# Fitting a helical minibinder to a surface of mixed chemistry

How does a binder cover an oily surface that has charged groups scattered through it? Burying nonpolar side chains is generally favorable, but taking water away from a charge has a cost unless a suitable partner replaces it. This site on an asparaginase/glutaminase C-terminal domain-containing protein from a Thermoplasmatales archaeon poses that problem, with valines, leucines and a tryptophan lying among glutamates.

The target sequence: MCEDVALVYFYPGMRADDIPEKKGIVIMGTGLGHVSKNLLSRLKELIENGSTVVMTSQCLYGRVNLNVYSTGRELLKIGVIPAEDMLPEVAYVKLMWVLAHAKDREEIKKLMLTNIAGEIGDRTLY

The starting design, a 74-residue minibinder: QEEASKEARIKAFIKFFRKVIRKLRKVSREFRKELRKNGDPDSPEVRRKFVKKQQQIVKAAKAEFIAAEDAANQ

Predicted complex (target, then binder):
């Protein structure tokens, strides 16, 4: 497993320097996966430098939806992966494994968003 | 041959990951019961205890997986 992963609890007033440079960064955002706008450039820098950033929710039954608000759409633009309803700690363990076994950034994103063991909620039945 | 070994490692991880998910969901249910008992679902103190408990479970689960992976390579 790749152990170079941080689990970061977002809080109002968090500074850019409070987010460490790691190969993987799991953010526990508020509500639908919200962070303050001042963190966008830090997260963009980390992603451009090769980090994988995954957004989760501090809400126990929250589902991340980054399309609802402008800051969320910016997070998607810079490459933040929305972890759906995955628990933050589950996303943390999954990312450690994915980073050790995925060949490139595209496969990292695919594996993180593929339900392999029930970590992501039920598939939509239409 | 290497493809078969990769599949075996993926299957081993899936079994392990199901166990971790089950444990973390159990902790989540216990935390929700505590929130209902306290009547404040957003209590910072209760949330900190929950996060600390989950981090302990994740740390133990990680150590268990590393040990199983080492044994499989013997």
């Amino acid at each position: 497993m790749c152990e170079d992963v941080a689990l970061v609890y977002f809080y109002p007033g968090m500074r850019a320097d409070d987010i460490p440079e790691k190969k993987g960064i799991v953010i526990m955002g508020t509500g639908l996966g919200h962070v303050s706008k001042n963190l966008l450039s830090r997260l963009k820098e980390l992603i451009e430098n090769g980090s994988t950033v995954v957004m989760t929710s501090q809400c126990l039954y929250g589902r991340v939806n980054l399309n609802v608000y402008s800051t969320g759409r910016e997070l998607l633009k810079i490459g933040v992966i929305p972890a759906e309803d995955m628990l933050p700690e589950v996303a943390y363990v999954k990312l450690m494994w994915v980073l050790a076994h995925a060949k490139d950034r595209e496969e990292i994103k695919k594996l993180m968003l593929t339900n392999i063991a029930g970590e992501i909620g039920d598939r939509t039945l239409y | 041959q290497e493809e078969a070994s990769k599949e075996a490692r993926i299957k081993a991880f899936i079994k392990f990951f199901r166990k971790v998910i089950r444990k973390l969901r159990k902790v989540s249910r216990e935390f929700r019961k505590e929130l209902r008992k306290n009547g404040d679902p957003d209590s910072p103190e209760v949330r900190r205890k929950f996060v600390k408990k989950q981090q302990q479970i994740v740390k133990a689960a990680k150590a268990e997986f590393i040990a199983a992976e080492d044994a499989a390579n013997q």

All structures and binding effects described here come from computation, and none has been measured.

In the starting model, the binder's first helix lays I10 and F13 against target W97, while binder F17 and I21 lie between target V90 and the loop from I116 to E119. The second helix brings binder Q54, V58 and F65 to target E89, Y92 and M1, respectively. Each variant is made from the current lead, the best design so far, and compared with it.

## The center of the site and its margins

What happens when the binder takes R47Y and Q54L in its second helix? Computed binding goes down. Originally, R47 touches target Y9 and Q54 hydrogen-bonds to target E89. Leucine cannot make that bond, which may matter, but the variant has no reliable docked structure to show what either swap does.

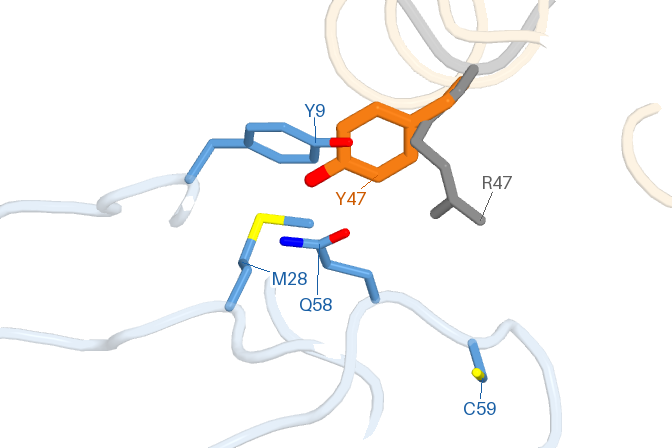
R47Y, overlaid on the earlier pose near target Y9, M28, Q58 and C59, with the old side chain gray, the new one orange and target residues blue. These views use one predicted model apiece and draw its polar contacts as dashes; a bond that most other predictions lack is treated as absent in the text.

How do F17Y and Q54W fare together? This variant is a poorer predicted binder, and its placement is uncertain. Binder F17 normally nestles among target V90, V93, K94, I116, A117 and E119. Tyrosine adds a hydroxyl that may be hard to bury there, while tryptophan puts a bulky ring where glutamine meets target E89. Either could be responsible.

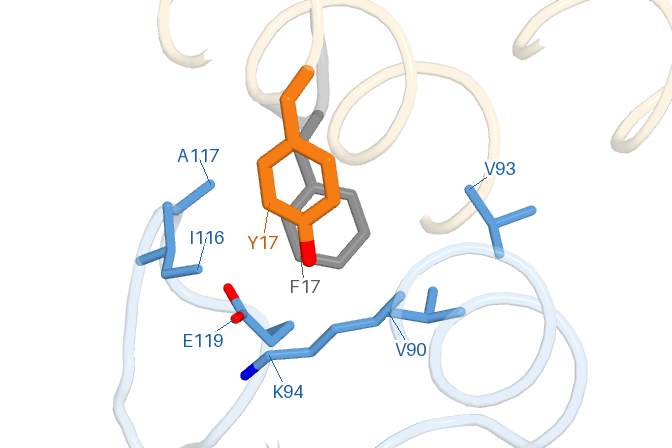
F17Y among target V90, V93, K94, I116, A117 and E119.

Does F31K, in the first helix, make a difference? It is predicted to be tolerated, with no real gain. Neither side chain holds a steady contact with the target, which probably explains why trading a ring for a charge matters so little. The starting design stays.

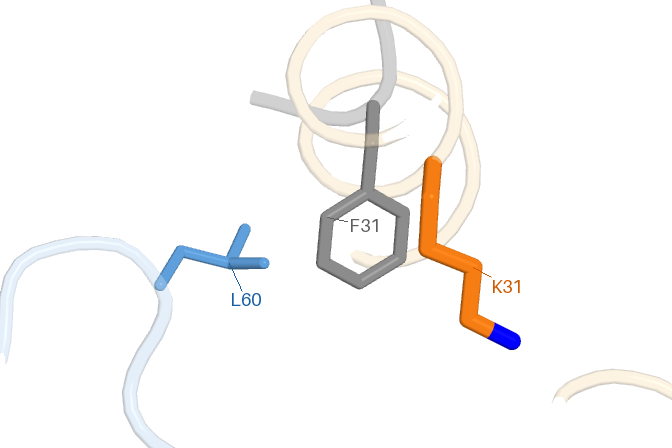
F31K near target L60.

What about F31S with V51E? Computed binding is about level, and neither swap is kept. Binder position 31 still has no steady partner, while E51 reaches target Y9. Elsewhere, binder S28 gains a hydrogen bond to target E89, binder I14 and R32 meet target I116 and P88, and binder F17 loses target V93. New contacts do not necessarily add up to an advantage.

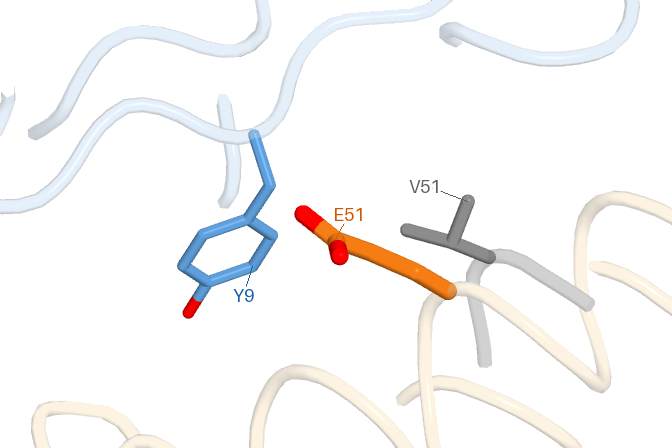
V51E beside target Y9, with the old binder overlaid on the new pose.

## Target E89 and the neighboring pocket

What comes of V46I and Q54K, both in the second helix? The pair outperforms the starting design in silico and becomes the current lead. Binder position 54 trades its hydrogen bond to target E89 for a salt bridge, as lysine's flexible chain brings a positive charge to the carboxylate. Position 46 makes no steady contact before or after, so lysine is the likelier contributor, though it is not tested alone. Binder F13 and F16 also gain target M1, and F16 gains target V93, while binder R47 and V58 slip away from target Y9 and E89.

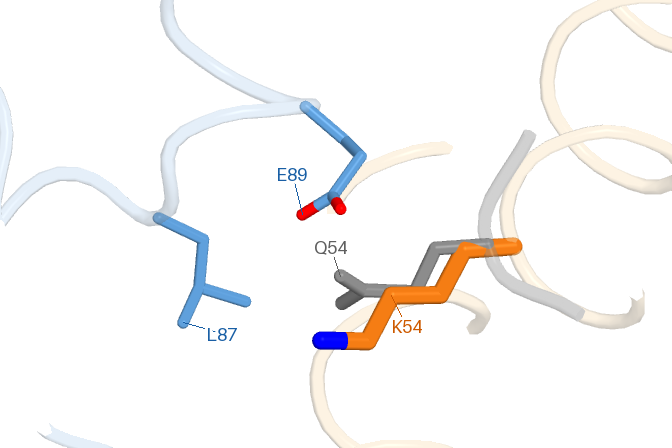
Q54K beside target L87 and E89.

How does this lead respond to R18V and K54Y? Computed binding falls sharply. The swaps remove an arginine that rests against target A117 and the lysine that pairs with target E89, and no dependable pose emerges. Leucine, tryptophan and tyrosine at binder position 54 have now all appeared in poorer variants. That suggests a preference for a slender polar side chain, although each came with a second swap.

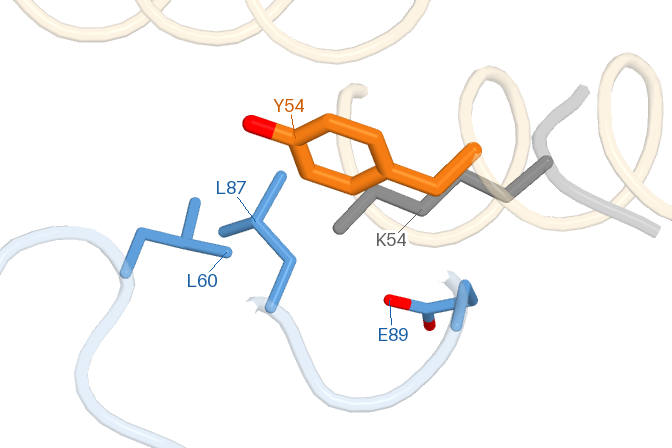
K54Y near target L60, L87 and E89.

What do F17M and R47I do? Together they are predicted to be damaging. Binder M17 keeps target K94 and E119 but loses V90, V93, I116 and A117, the nonpolar lining of the target pocket. Binder F13, L24 and V58 shed contacts too. Since R47 only grazes target Y9 and I47 has no steady partner, the simplest reading is that a thin, flexible methionine fills the pocket less well than a broad ring.

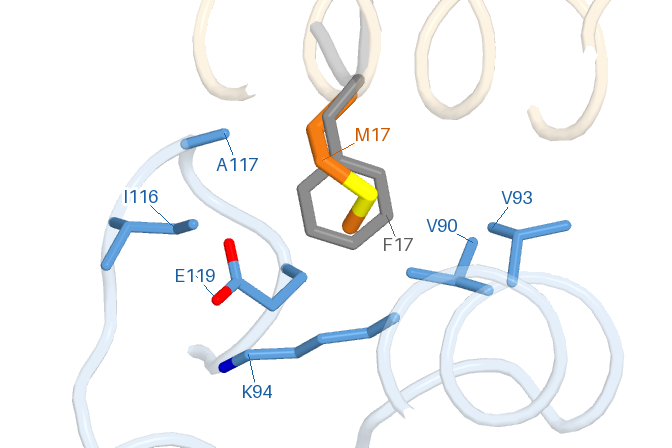
F17M among target V90, V93, K94, I116, A117 and E119.

## From the L60 loop across to M1 and W97

Does reversing a first-helix charge with R32E matter? Computed binding hardly moves, so arginine stays. Both side chains lie against target L60 and Y61, and glutamate adds a hydrogen bond to Y61. The sign of the charge seems unimportant here, perhaps because either residue can offer its carbon stem to the loop and keep its tip near water.

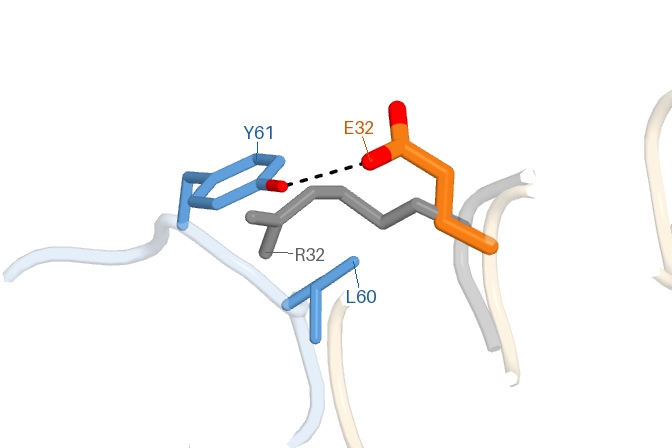
R32E beside target L60 and Y61.

And F65M, toward the end of the second helix? This variant is a better predicted binder and takes over as the current lead. Methionine touches target M1 and W97, just as phenylalanine does, but its neighbors shift. Binder I66 now meets target M1, binder E69 hydrogen-bonds to that residue's backbone, and binder V58 regains target E89. The contacts recently gained by binder F13 and F16 disappear. A flexible side chain may let this end of the helix settle more comfortably against the target's N-terminus.

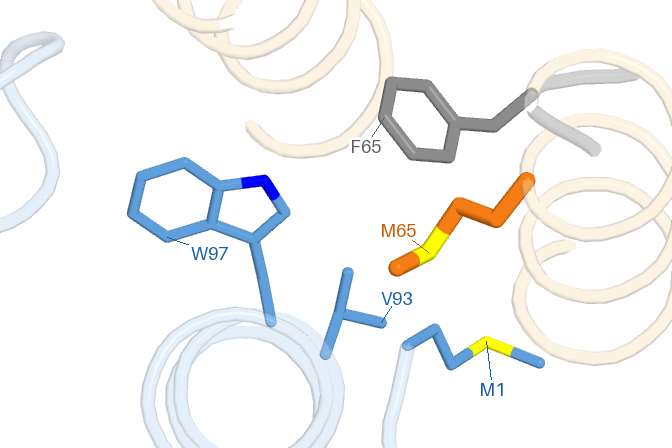
F65M near target M1, V93 and W97.

What follows from combining F17E with M65Y? The variant underperforms in silico by a wide margin. Binder E17 loses target V93 and K94 and puts a negative charge close to target E119, while binder L24 loses target E89 and V90. Charge repulsion and the cost of burying a carboxylate are plausible causes. Binder Y65 adds a hydrogen bond to target W97 and binder K62 forms a salt bridge with target E3, but any benefit is outweighed.

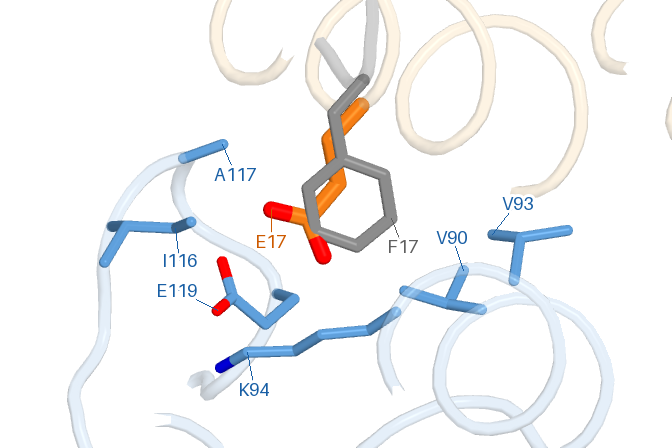
F17E among target V90, V93, K94, I116, A117 and E119.

Where do F31A and M65E leave the design? Computed binding drops. Binder F31 touches target L60 in this lead, and alanine preserves that contact. Binder E65, however, keeps target M1 but loses W97, and binder I66 comes off target M1. A charged group is probably a poor substitute for methionine beside a tryptophan ring, though the smaller residue at 31 may also contribute.

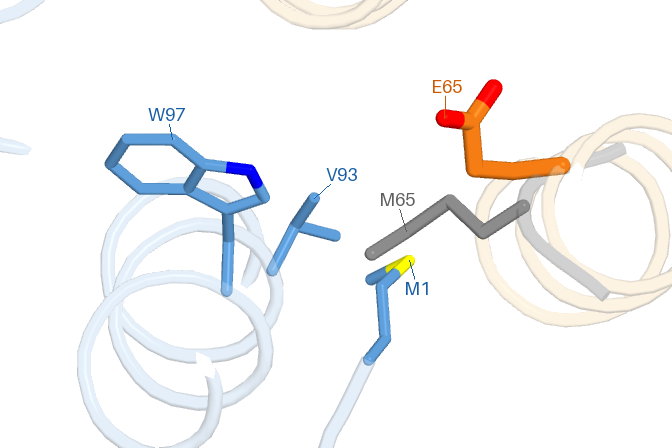
M65E near target M1, V93 and W97.

How do I10K and R32F, far apart on the first helix, play out? They make a poorer predicted binder. Binder K10 still reaches target W97, but brings a charge to a nonpolar contact. Binder F32 stays against target L60 while giving up arginine's hydrogen bond to the L60 backbone and its contact with target Y61. Binder M65 also loses target W97, so the cost could arise at either end.

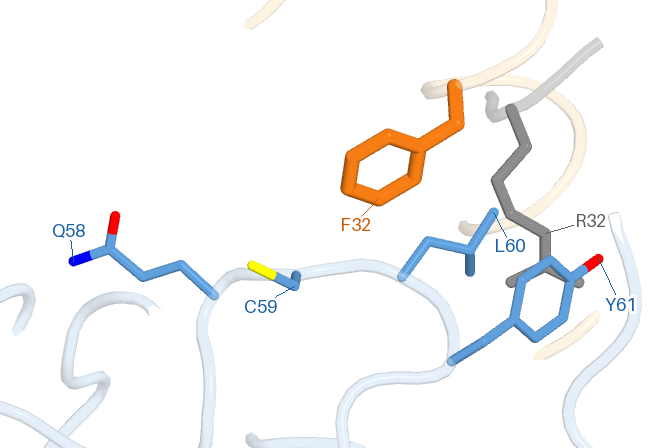
R32F beside target Q58, C59, L60 and Y61.

What if the same helix takes I10L and S28Y? Computed binding goes up, and both swaps pass into the current lead. Leucine preserves the nonpolar contact with target W97. Where serine touches only target L87, binder Y28 spans target L60 and L87 and hydrogen-bonds to target E89. Binder I14 and F50 also pick up target I116 and L60, respectively. Tyrosine looks well matched to this mixed patch, with a ring for the leucines and a hydroxyl for the acid, but its effect cannot be separated from that of I10L.

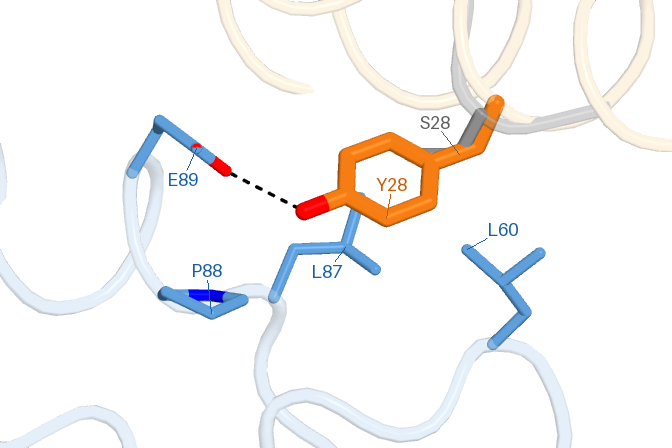
S28Y among target L60, L87, P88 and E89.

## Along the target helix and its flanks

What is the effect of V58A in the second helix? It is predicted to be severely damaging. Alanine retains valine's partners, target E89 and Y92, while binder K62 and I66 gain target E3 and K62 loses target M1. These contacts do not explain so large a drop. One possibility is that valine's extra methyl groups fill space that alanine leaves empty.

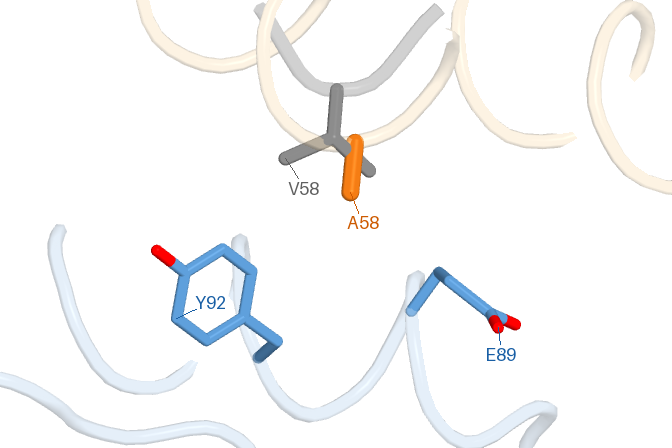
V58A beside target E89 and Y92.

How does F17M behave when paired with E69F? The variant underperforms the current lead in silico. Binder M17 again keeps only target K94 and E119, and binder L24 again loses target V90. Binder F69 merely brushes target M1 and cannot reproduce glutamate's hydrogen bond to its backbone. Both swaps may hurt, but the repeated loss of pocket contacts strengthens the case for phenylalanine at 17.

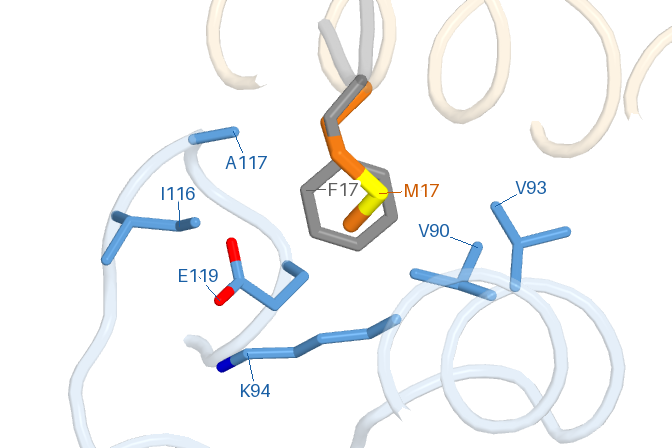
F17M with target V90, V93, K94, I116, A117 and E119 around it.

Do R9E and V51R, one on each helix, shift the balance? Both are predicted to be tolerated, and the lead is unchanged. Binder position 9 only skims target W97 and H101 with either charge, and position 51 has no steady partner. Binder F50 loses target L60 with little apparent consequence. The new charges probably remain mostly in water.

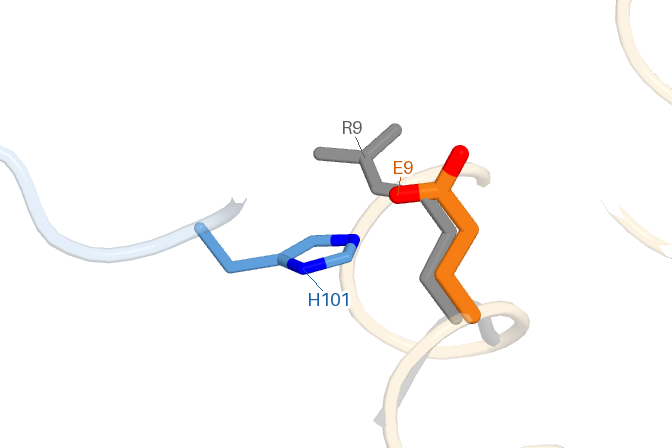
R9E near target H101.

What do R18Y and K62R bring? Computed binding stays about the same, so neither is adopted. Binder R62 keeps target M96 and trades target M1 for a salt bridge to target E3 and a hydrogen bond to target Y92. Meanwhile, binder Y18 scarcely reaches arginine's former partner, target A117, binder F17 loses that residue, and binder E69 rests less closely on target M1. Gains and losses may cancel.

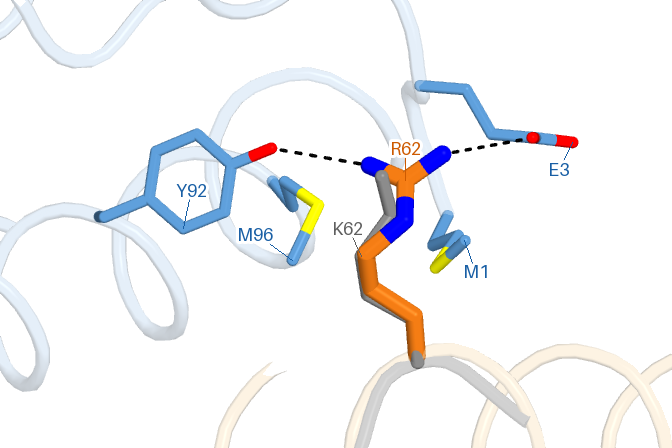
K62R among target M1, E3, Y92 and M96.

## The interface as a whole

The best design carries I10L, S28Y, V46I, Q54K and F65M. It is a far better predicted binder than the starting design, and its interface is modelled with confidence.

Its sequence: QEEASKEARLKAFIKFFRKVIRKLRKVYREFRKELRKNGDPDSPEIRRKFVKKKQQIVKAAKAEMIAAEDAANQ

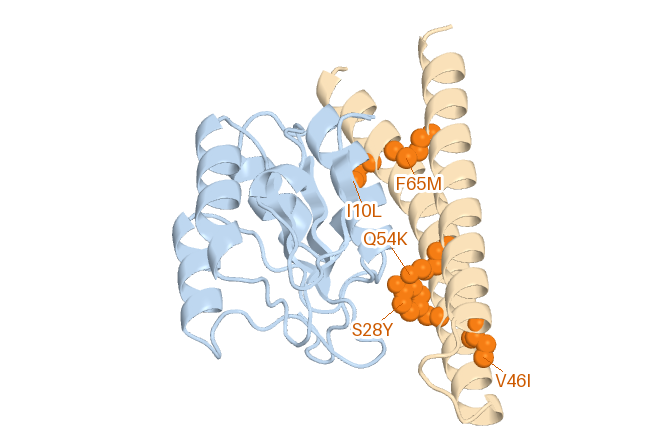
The final complex, with the target pale blue, the binder pale orange and the side chains that differ from the start as orange spheres.

The predictions favor a well-filled nonpolar core. That means phenylalanine at binder position 17, between the target helix and the I116 to E119 loop, and valine at 58, against target E89 and Y92. Target W97 is best served by uncharged, oily neighbors such as leucine or isoleucine at binder position 10 and methionine at 65. Single swaps support the choices at 58 and 65, while the others are inferred from pairs.

Around that core, the models favor polar groups with specific partners. Lysine at binder position 54 and tyrosine at 28 both engage target E89, a long polar residue at 32 lies along target L60 and Y61, and glutamate at 69 meets the backbone of target M1. Peripheral binder positions 9 and 51 appear permissive. The changes to avoid, as far as the predictions go, are shrinking 58, putting leucine or an aromatic ring at 54, charging 10 or 65, and replacing the phenylalanine at 17, especially with an acid that would sit beside target E119.